Researcher: The target is an RNA-binding protein from Hyphomicrobiales: MGRRGSSREPDAGDSGGLDTLRLDKWIWFARFQRAREACAELVRKGHVRVNGRRVTQPGSVVRIGDVLTLALPGETRVVEVISLAERREGSEAAAMLYRILESSSRQGRKND

The starting nanobody, numbered sequentially, is: EVQLVESGGGLVQAGGSLRLSCVASGISSDLTHAAWYRQPPGNERDWVATIMDDRIFYADSVKGRFTVSRDNAKNTLYLQMNSLEPEDTATYYCWDYERRIWGQGTLVTVSS

Predicted starting complex, target first:
Amino acid sequence: MGRRGSSREPDAGDSGGLDTLRLDKWIWFARFQRAREACAELVRKGHVRVNGRRVTQPGSVVRIGDVLTLALPGETRVVEVISLAERREGSEAAAMLYRILESSSRQGRKND
Amino acid sequence: EVQLVESGGGLVQAGGSLRLSCVASGISSDLTHAAWYRQPPGNERDWVATIMDDRIFYADSVKGRFTVSRDNAKNTLYLQMNSLEPEDTATYYCWDYERRIWGQGTLVTVSS
């Protein structure tokens, strides 16, 4: 993203070349669900879209720059992935993994 | 093979308006999942707006001043920029979420 043709810069070493993360892990690290199993089930049930396409394999990859649509209980969240993580951390760190594009599902009814 | 070409940039006075275009060419070139980003001089690329099918999302800094629209028959995404401020000076880029490609950028300069 900071460079003209890439949404992510390569790291210095070959081991730092992991540019992807499992979709269910990322959702869990970002704290959209409390349990990792719930994140995998959210994906299996077809409640997650990656760049507009429904994804049902929890092990599908996610990359920096992807847009996820998450159909959560009571709301839909649209987020852009801005970072990948190696572990689940606290709420502030989790919120730094993404940019919210839409945080509420009330858009069509809000005018009242 | 598949290319995004931005155009419509230029020099404009503060308070003015500009309309940018992003034309997709090549195989399967609809822009149903696309975004506008901008890179101010000496800074990183910032998100401006995203279109996902019929849903459009805007960064807070441009909401109410910028409008995205799409002409699917021409495979063209537009960014109408009104009430421009010097802080809007940047190279504006189009991003295709599905193909993960950038356009070449078009420079917008807003003078005081």

Modeller: All structures and outcomes here come from computational prediction, not from laboratory measurement.

Researcher: The first step combines M52Y, R55V and F57I in CDR2 with Y97M in CDR3. What happens?

Modeller: Predicted affinity is lower, and the start remains the reference. Binder M52 and Y97 both lay against target N51 and V67, and binder F57 against target V78 and E102. The variant has no reliable pose, and no single mutation can be blamed.

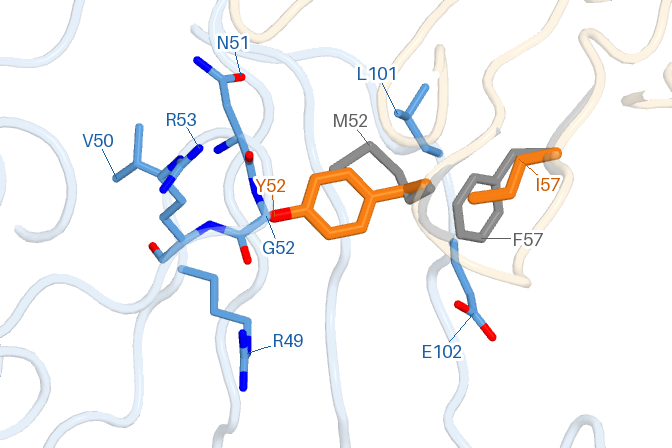
M52Y and F57I overlaid on the earlier pose near target N51 and E102, with old side chains gray, new ones orange and target residues blue. Here and below, any dashes link polar atoms that lie close in one sampled model; only those that persist from model to model count as bonds in the text.

Researcher: What about E98D in CDR3?

Modeller: That gives higher predicted affinity and becomes the reference. Aspartate keeps the salt bridge to target R53, while the pose shifts. Being one carbon shorter, it may hold that charge pair with the binder better seated.

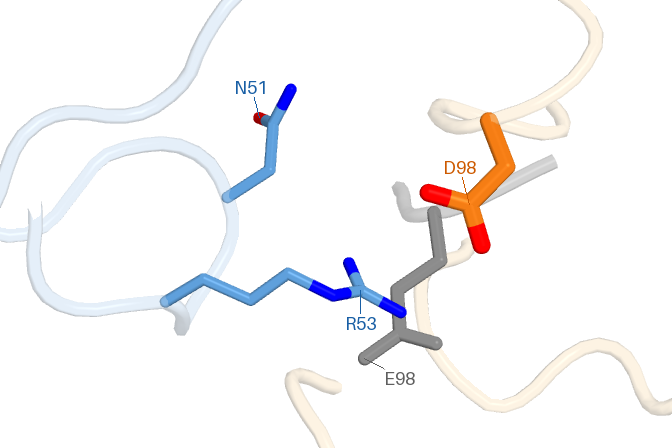
E98D beside target N51 and R53.

Researcher: And M52N with Y58L, both in CDR2?

Modeller: Predicted affinity falls sharply, so both are dropped. The model cannot place this variant confidently. Polar asparagine plausibly makes a poor substitute for methionine against target V67, though binder Y58, which had no stable contact, could matter indirectly.

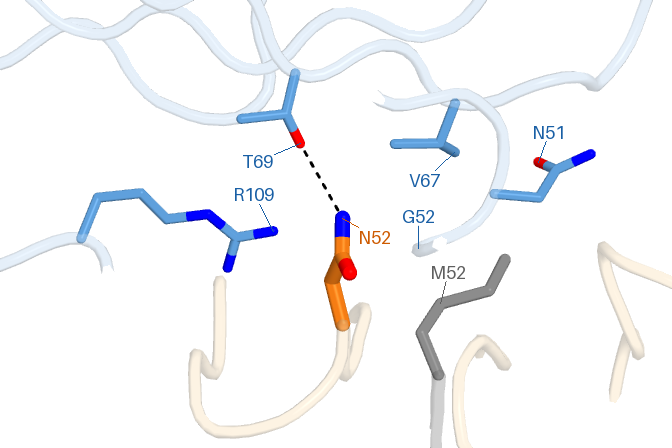
M52N near target N51, G52 and V67.

Researcher: How does R55V fare with F57M?

Modeller: Much lower in predicted affinity, and the reference stands. There, binder R55 forms a salt bridge with target E102, and binder F57 covers target V78 and E102. Removing a charge and a ring together may weaken this patch, but no dependable pose emerges to show it.

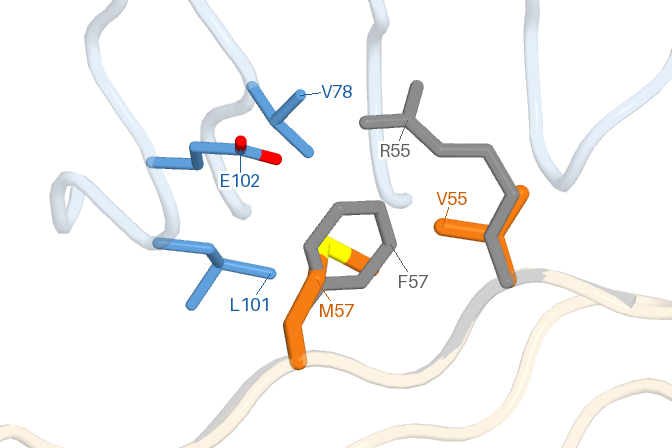
R55V and F57M overlaid on the earlier pose near target V78, L101 and E102.

Researcher: Take W95Y and R100D in CDR3.

Modeller: The pair is discarded, with far lower predicted affinity. Binder W95 only grazed target G65, whereas binder R100 rested on target R63 and paired with D66. The new pose is uncertain, but an acid facing target D66 would be expected to repel it.

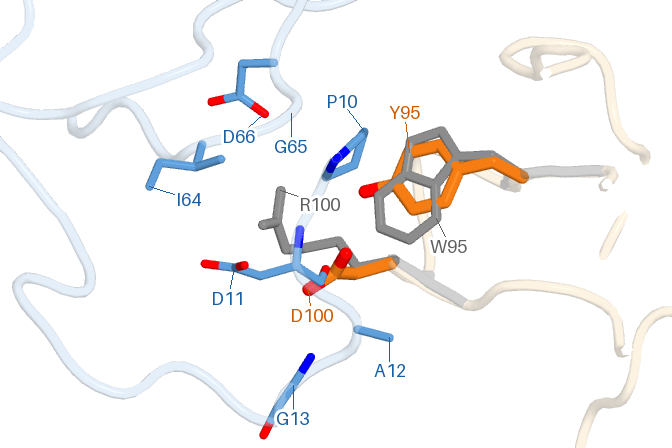
W95Y and R100D overlaid on the earlier pose near target P10, G65 and D66.

Researcher: What does M52F do alone?

Modeller: It lowers predicted affinity greatly and is not kept. Flexible methionine fitted against target N51 and V67, while the rigid ring yields no trustworthy pose in this background. The contacts do not reveal why.

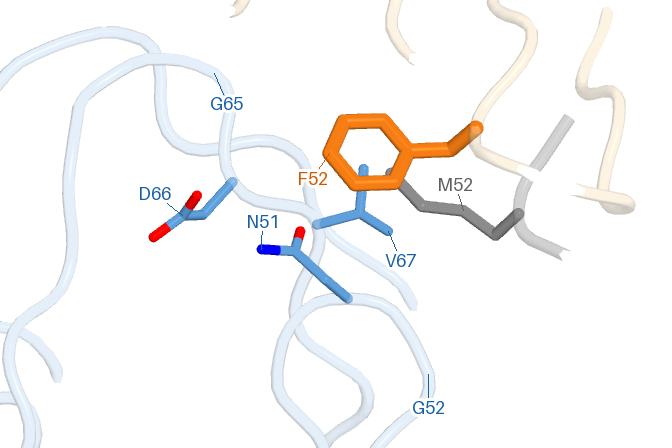
M52F near target N51, G52 and V67.

Researcher: Next, H33N in CDR1 and D54Q in CDR2?

Modeller: Predicted affinity rises, and both enter the reference. Binder H33 was hydrogen-bonded to target R53; asparagine bonds to the backbone of target N51 instead, and binder M52 gains contact with target G52. Binder position 54 has no lasting contact either way, which points to N33 without isolating it.

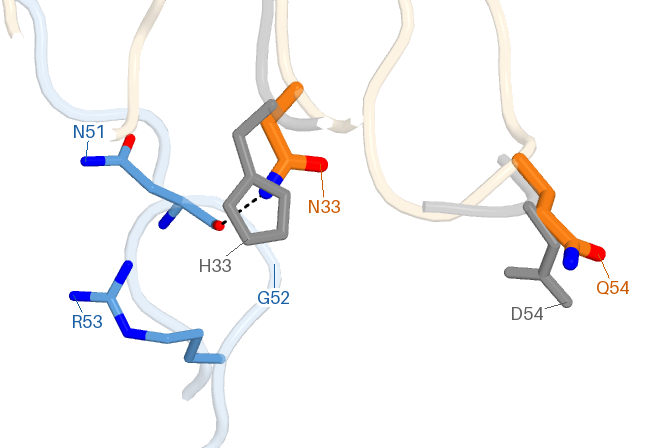
H33N and D54Q near target N51, G52 and R53.

Researcher: Suppose we have R55K and F57I.

Modeller: Then predicted affinity is lower, and neither stays. Lysine preserves the salt bridge to target E102, but isoleucine no longer reaches target L101 as phenylalanine did. In the framework, binder Y37 and R45 also lose hold of target P10 and E9. The smaller side chain at 57 may be responsible, though the mutations are not separated.

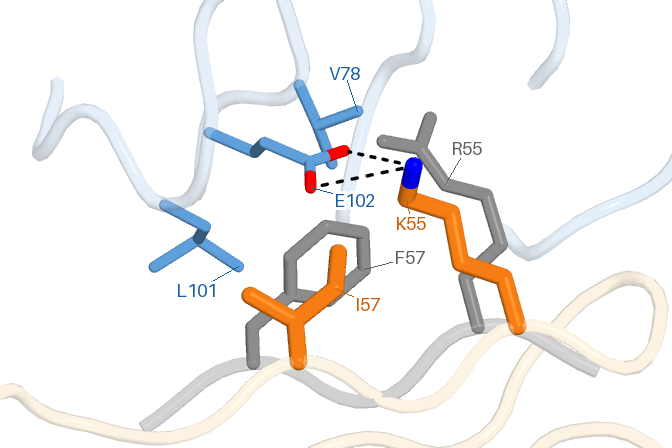
R55K and F57I beside target V78, L101 and E102.

Researcher: And R55D by itself?

Modeller: Far lower predicted affinity rules it out. The salt bridge to target E102 disappears, and the aspartate merely brushes target R109 in a shifted pose. The framework contacts with target E9 and P10 go too. Repulsion from target E102 is a likely cause.

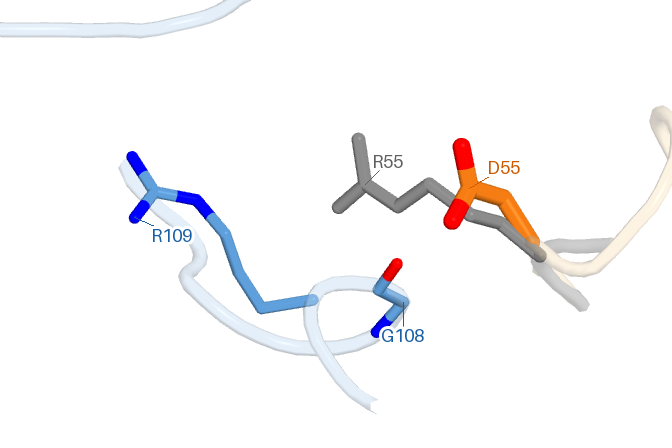
R55D near target G108 and R109, with the old binder overlaid on the new pose.

Researcher: What comes of R100Q?

Modeller: A large drop in predicted affinity, so arginine stays. It bridged to target D66, lay against target R63 despite their like charges, and hydrogen-bonded to the backbone of target D11 and I64. Glutamine, shorter and neutral, cannot form that salt bridge, which may be why no clear pose appears.

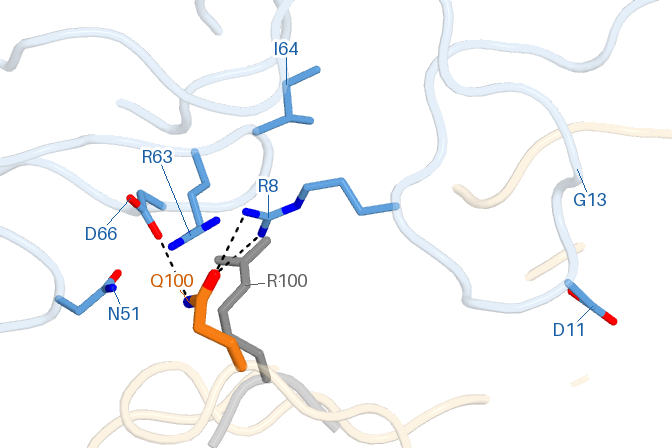
R100Q near target D11, R63, I64 and D66.

Researcher: How about Y97Q with R100E?

Modeller: Predicted affinity is much lower, leaving the reference as it is. This removes the ring lying on target N51 and V67 and reverses the charge facing target D66. Either could account for the unresolved pose.

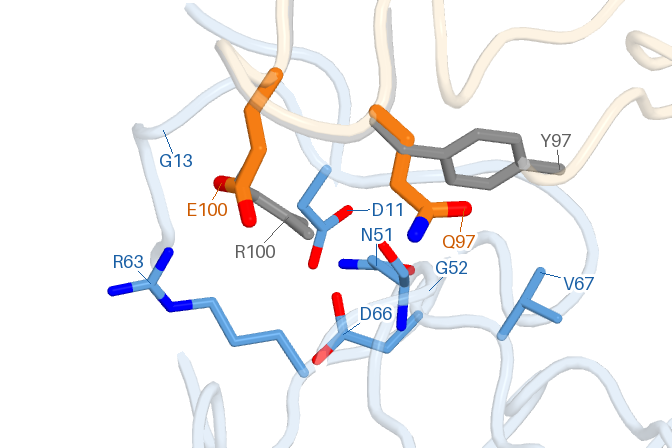
Y97Q and R100E overlaid on the earlier pose near target N51, D66 and V67.

Researcher: What if M52F is paired with R55A?

Modeller: Predicted affinity is higher, making this the reference. Phenylalanine covers target N51, G52 and V67, as methionine did. Alanine gives up the bridge to target E102, so that bridge is dispensable here. Binder W47 also parts from target R99, and binder F57 from target L101. The contacts do not explain the gain. Since M52F fared badly earlier, its effect seems to depend on binder A55, N33 or Q54.

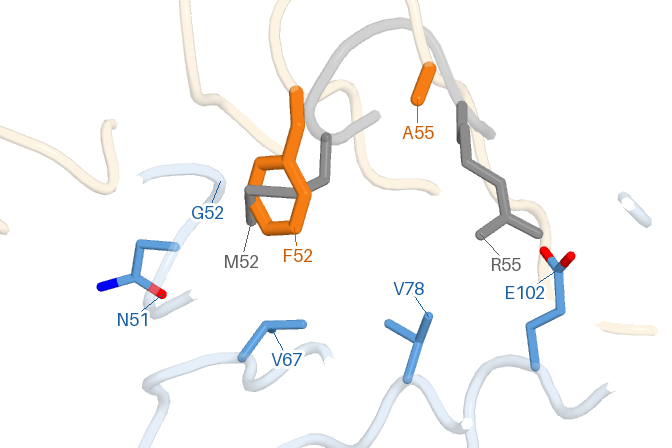
M52F and R55A near target N51, G52, V67 and E102.

Researcher: Consider Y97F and R100K.

Modeller: They bring much lower predicted affinity and are set aside. Both look conservative, yet no convincing pose results. The ring on target N51 and V67 loses its hydroxyl, and lysine lacks the flat, multiply hydrogen-bonding tip that arginine presented to target R63 and D66. Positive charge alone may not suffice.

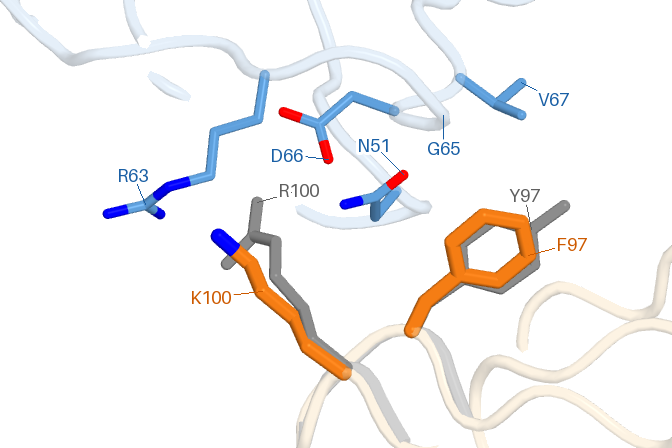
Y97F and R100K overlaid on the earlier pose near target N51, R63, D66 and V67.

Researcher: And F52I together with Y97R?

Modeller: Predicted affinity is about the same, so the reference holds. Isoleucine retains only target V67, losing N51 and G52. Arginine takes over tyrosine's packing and adds a hydrogen bond to the backbone of target G65. As the pose shifts, binder W47 meets target R99, and binder T50 and F57 meet target L101. Gains and losses may cancel.

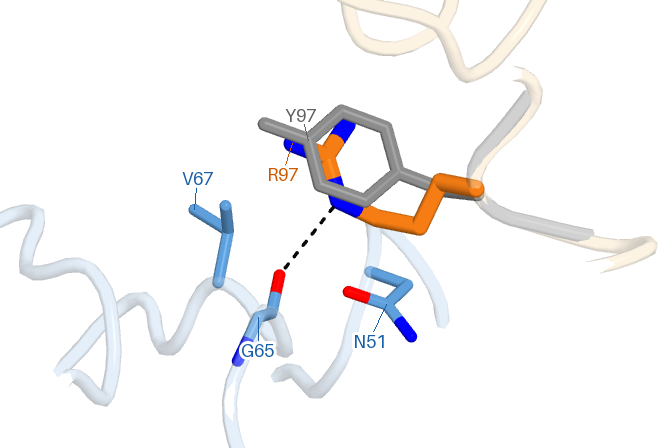
Y97R near target N51, G65 and V67, with the old binder overlaid on the new pose.

Researcher: What about Y97R with N33D?

Modeller: That combination has far lower predicted affinity and is not adopted. Its pose is undetermined. Unlike asparagine, aspartate cannot donate a side-chain hydrogen bond to the backbone of target N51. That makes N33D a suspect, although binder R97 may also have depended on I52.

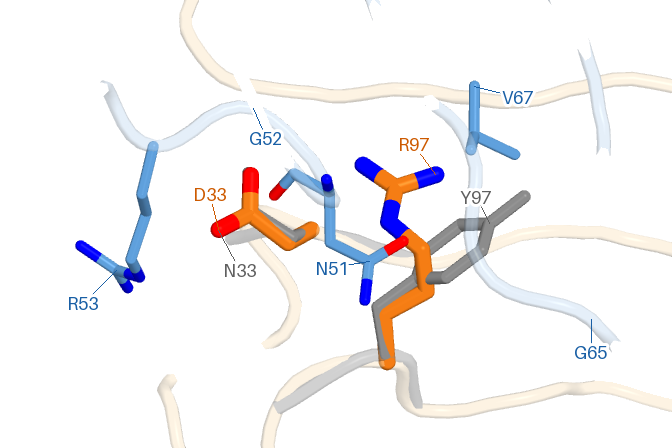
N33D and Y97R overlaid on the earlier pose near target N51, R53 and V67.

Researcher: How do T50I, D53G, Q54D and F57Y do, all in CDR2?

Modeller: They give higher predicted affinity and are all carried forward. Isoleucine lightly touches target V67 and L101, where threonine had no regular contact. Tyrosine keeps target V78 and E102 but loses D112, and binder positions 53 and 54 still have no settled partner. In the framework, binder D46 gains salt bridges to target R8 and R99, and binder K63 to target E102, while binder Y37 loses its hydrogen bond to target E80. The new charge pairs may explain the gain, but no one mutation can be credited.

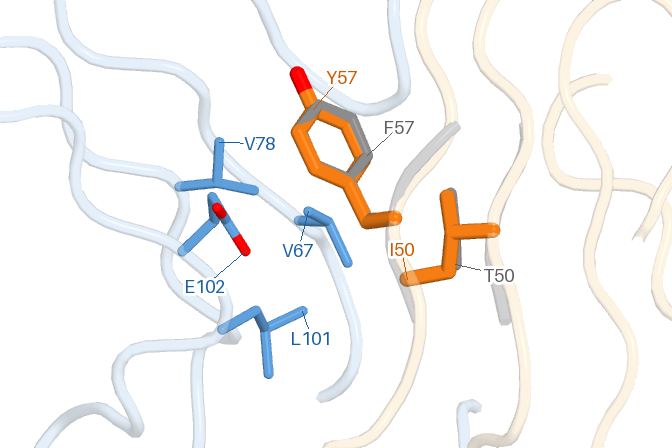
T50I and F57Y near target V67, V78, L101 and E102, with the old binder overlaid on the new pose.

Researcher: And Y97H alone?

Modeller: Predicted affinity is far lower, so tyrosine stays. Histidine's smaller, more polar ring probably covers target N51 and V67 less well, though there is no firm pose to inspect.

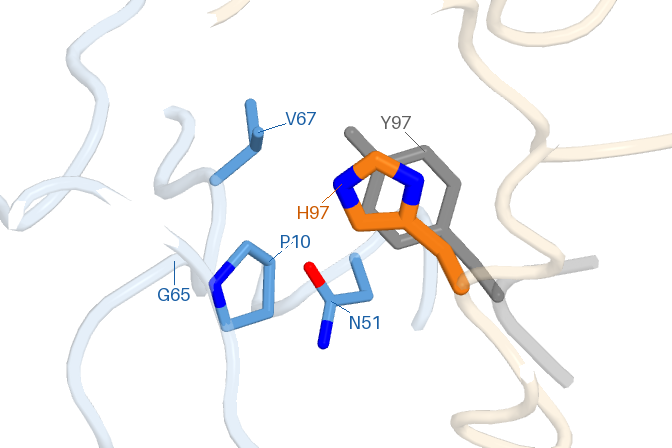
Y97H near target N51, G65 and V67.

Researcher: Which design is best overall?

Modeller: The one carrying H33N, T50I, M52F, D53G, R55A, F57Y and E98D, with position 54 back to aspartate. Its predicted affinity is far higher than the start's, and its interface is modelled with confidence.

Its sequence is: EVQLVESGGGLVQAGGSLRLSCVASGISSDLTNAAWYRQPPGNERDWVAIIFGDAIYYADSVKGRFTVSRDNAKNTLYLQMNSLEPEDTATYYCWDYDRRIWGQGTLVTVSS

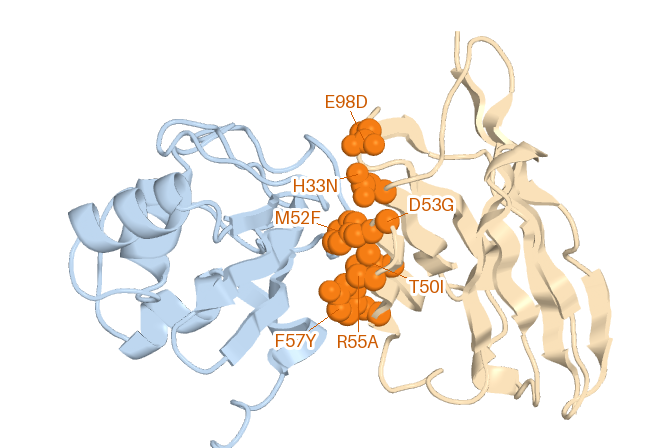
The final complex, with the target pale blue, the binder pale orange and side chains that differ from the start as orange spheres.

Researcher: So what does this target want from a binder?

Modeller: The predictions favor bulky side chains over target N51 and V67, here binder F52 and Y97, with N33 hydrogen-bonding to the target N51 backbone. They favor a short acid at binder 98 for target R53, arginine at binder 100 for target D66, and an aromatic ring at binder 57 over target V78 and E102.

The framework contributes too. Binder Y37, W95 and W102 gather around target P10, and binder W47 rests on target L101. Binder R45 pairs with target E9, binder D46 with target R8 and R99, and binder K63 with target E102.

The predictions argue against replacing binder R100, against aspartate at 55 or histidine at 97 and, less certainly, against aspartate at 33 or asparagine at 52. Positions 52, 55 and 97 are best judged alongside their neighbors, since a mutation's modelled effect can change with its background.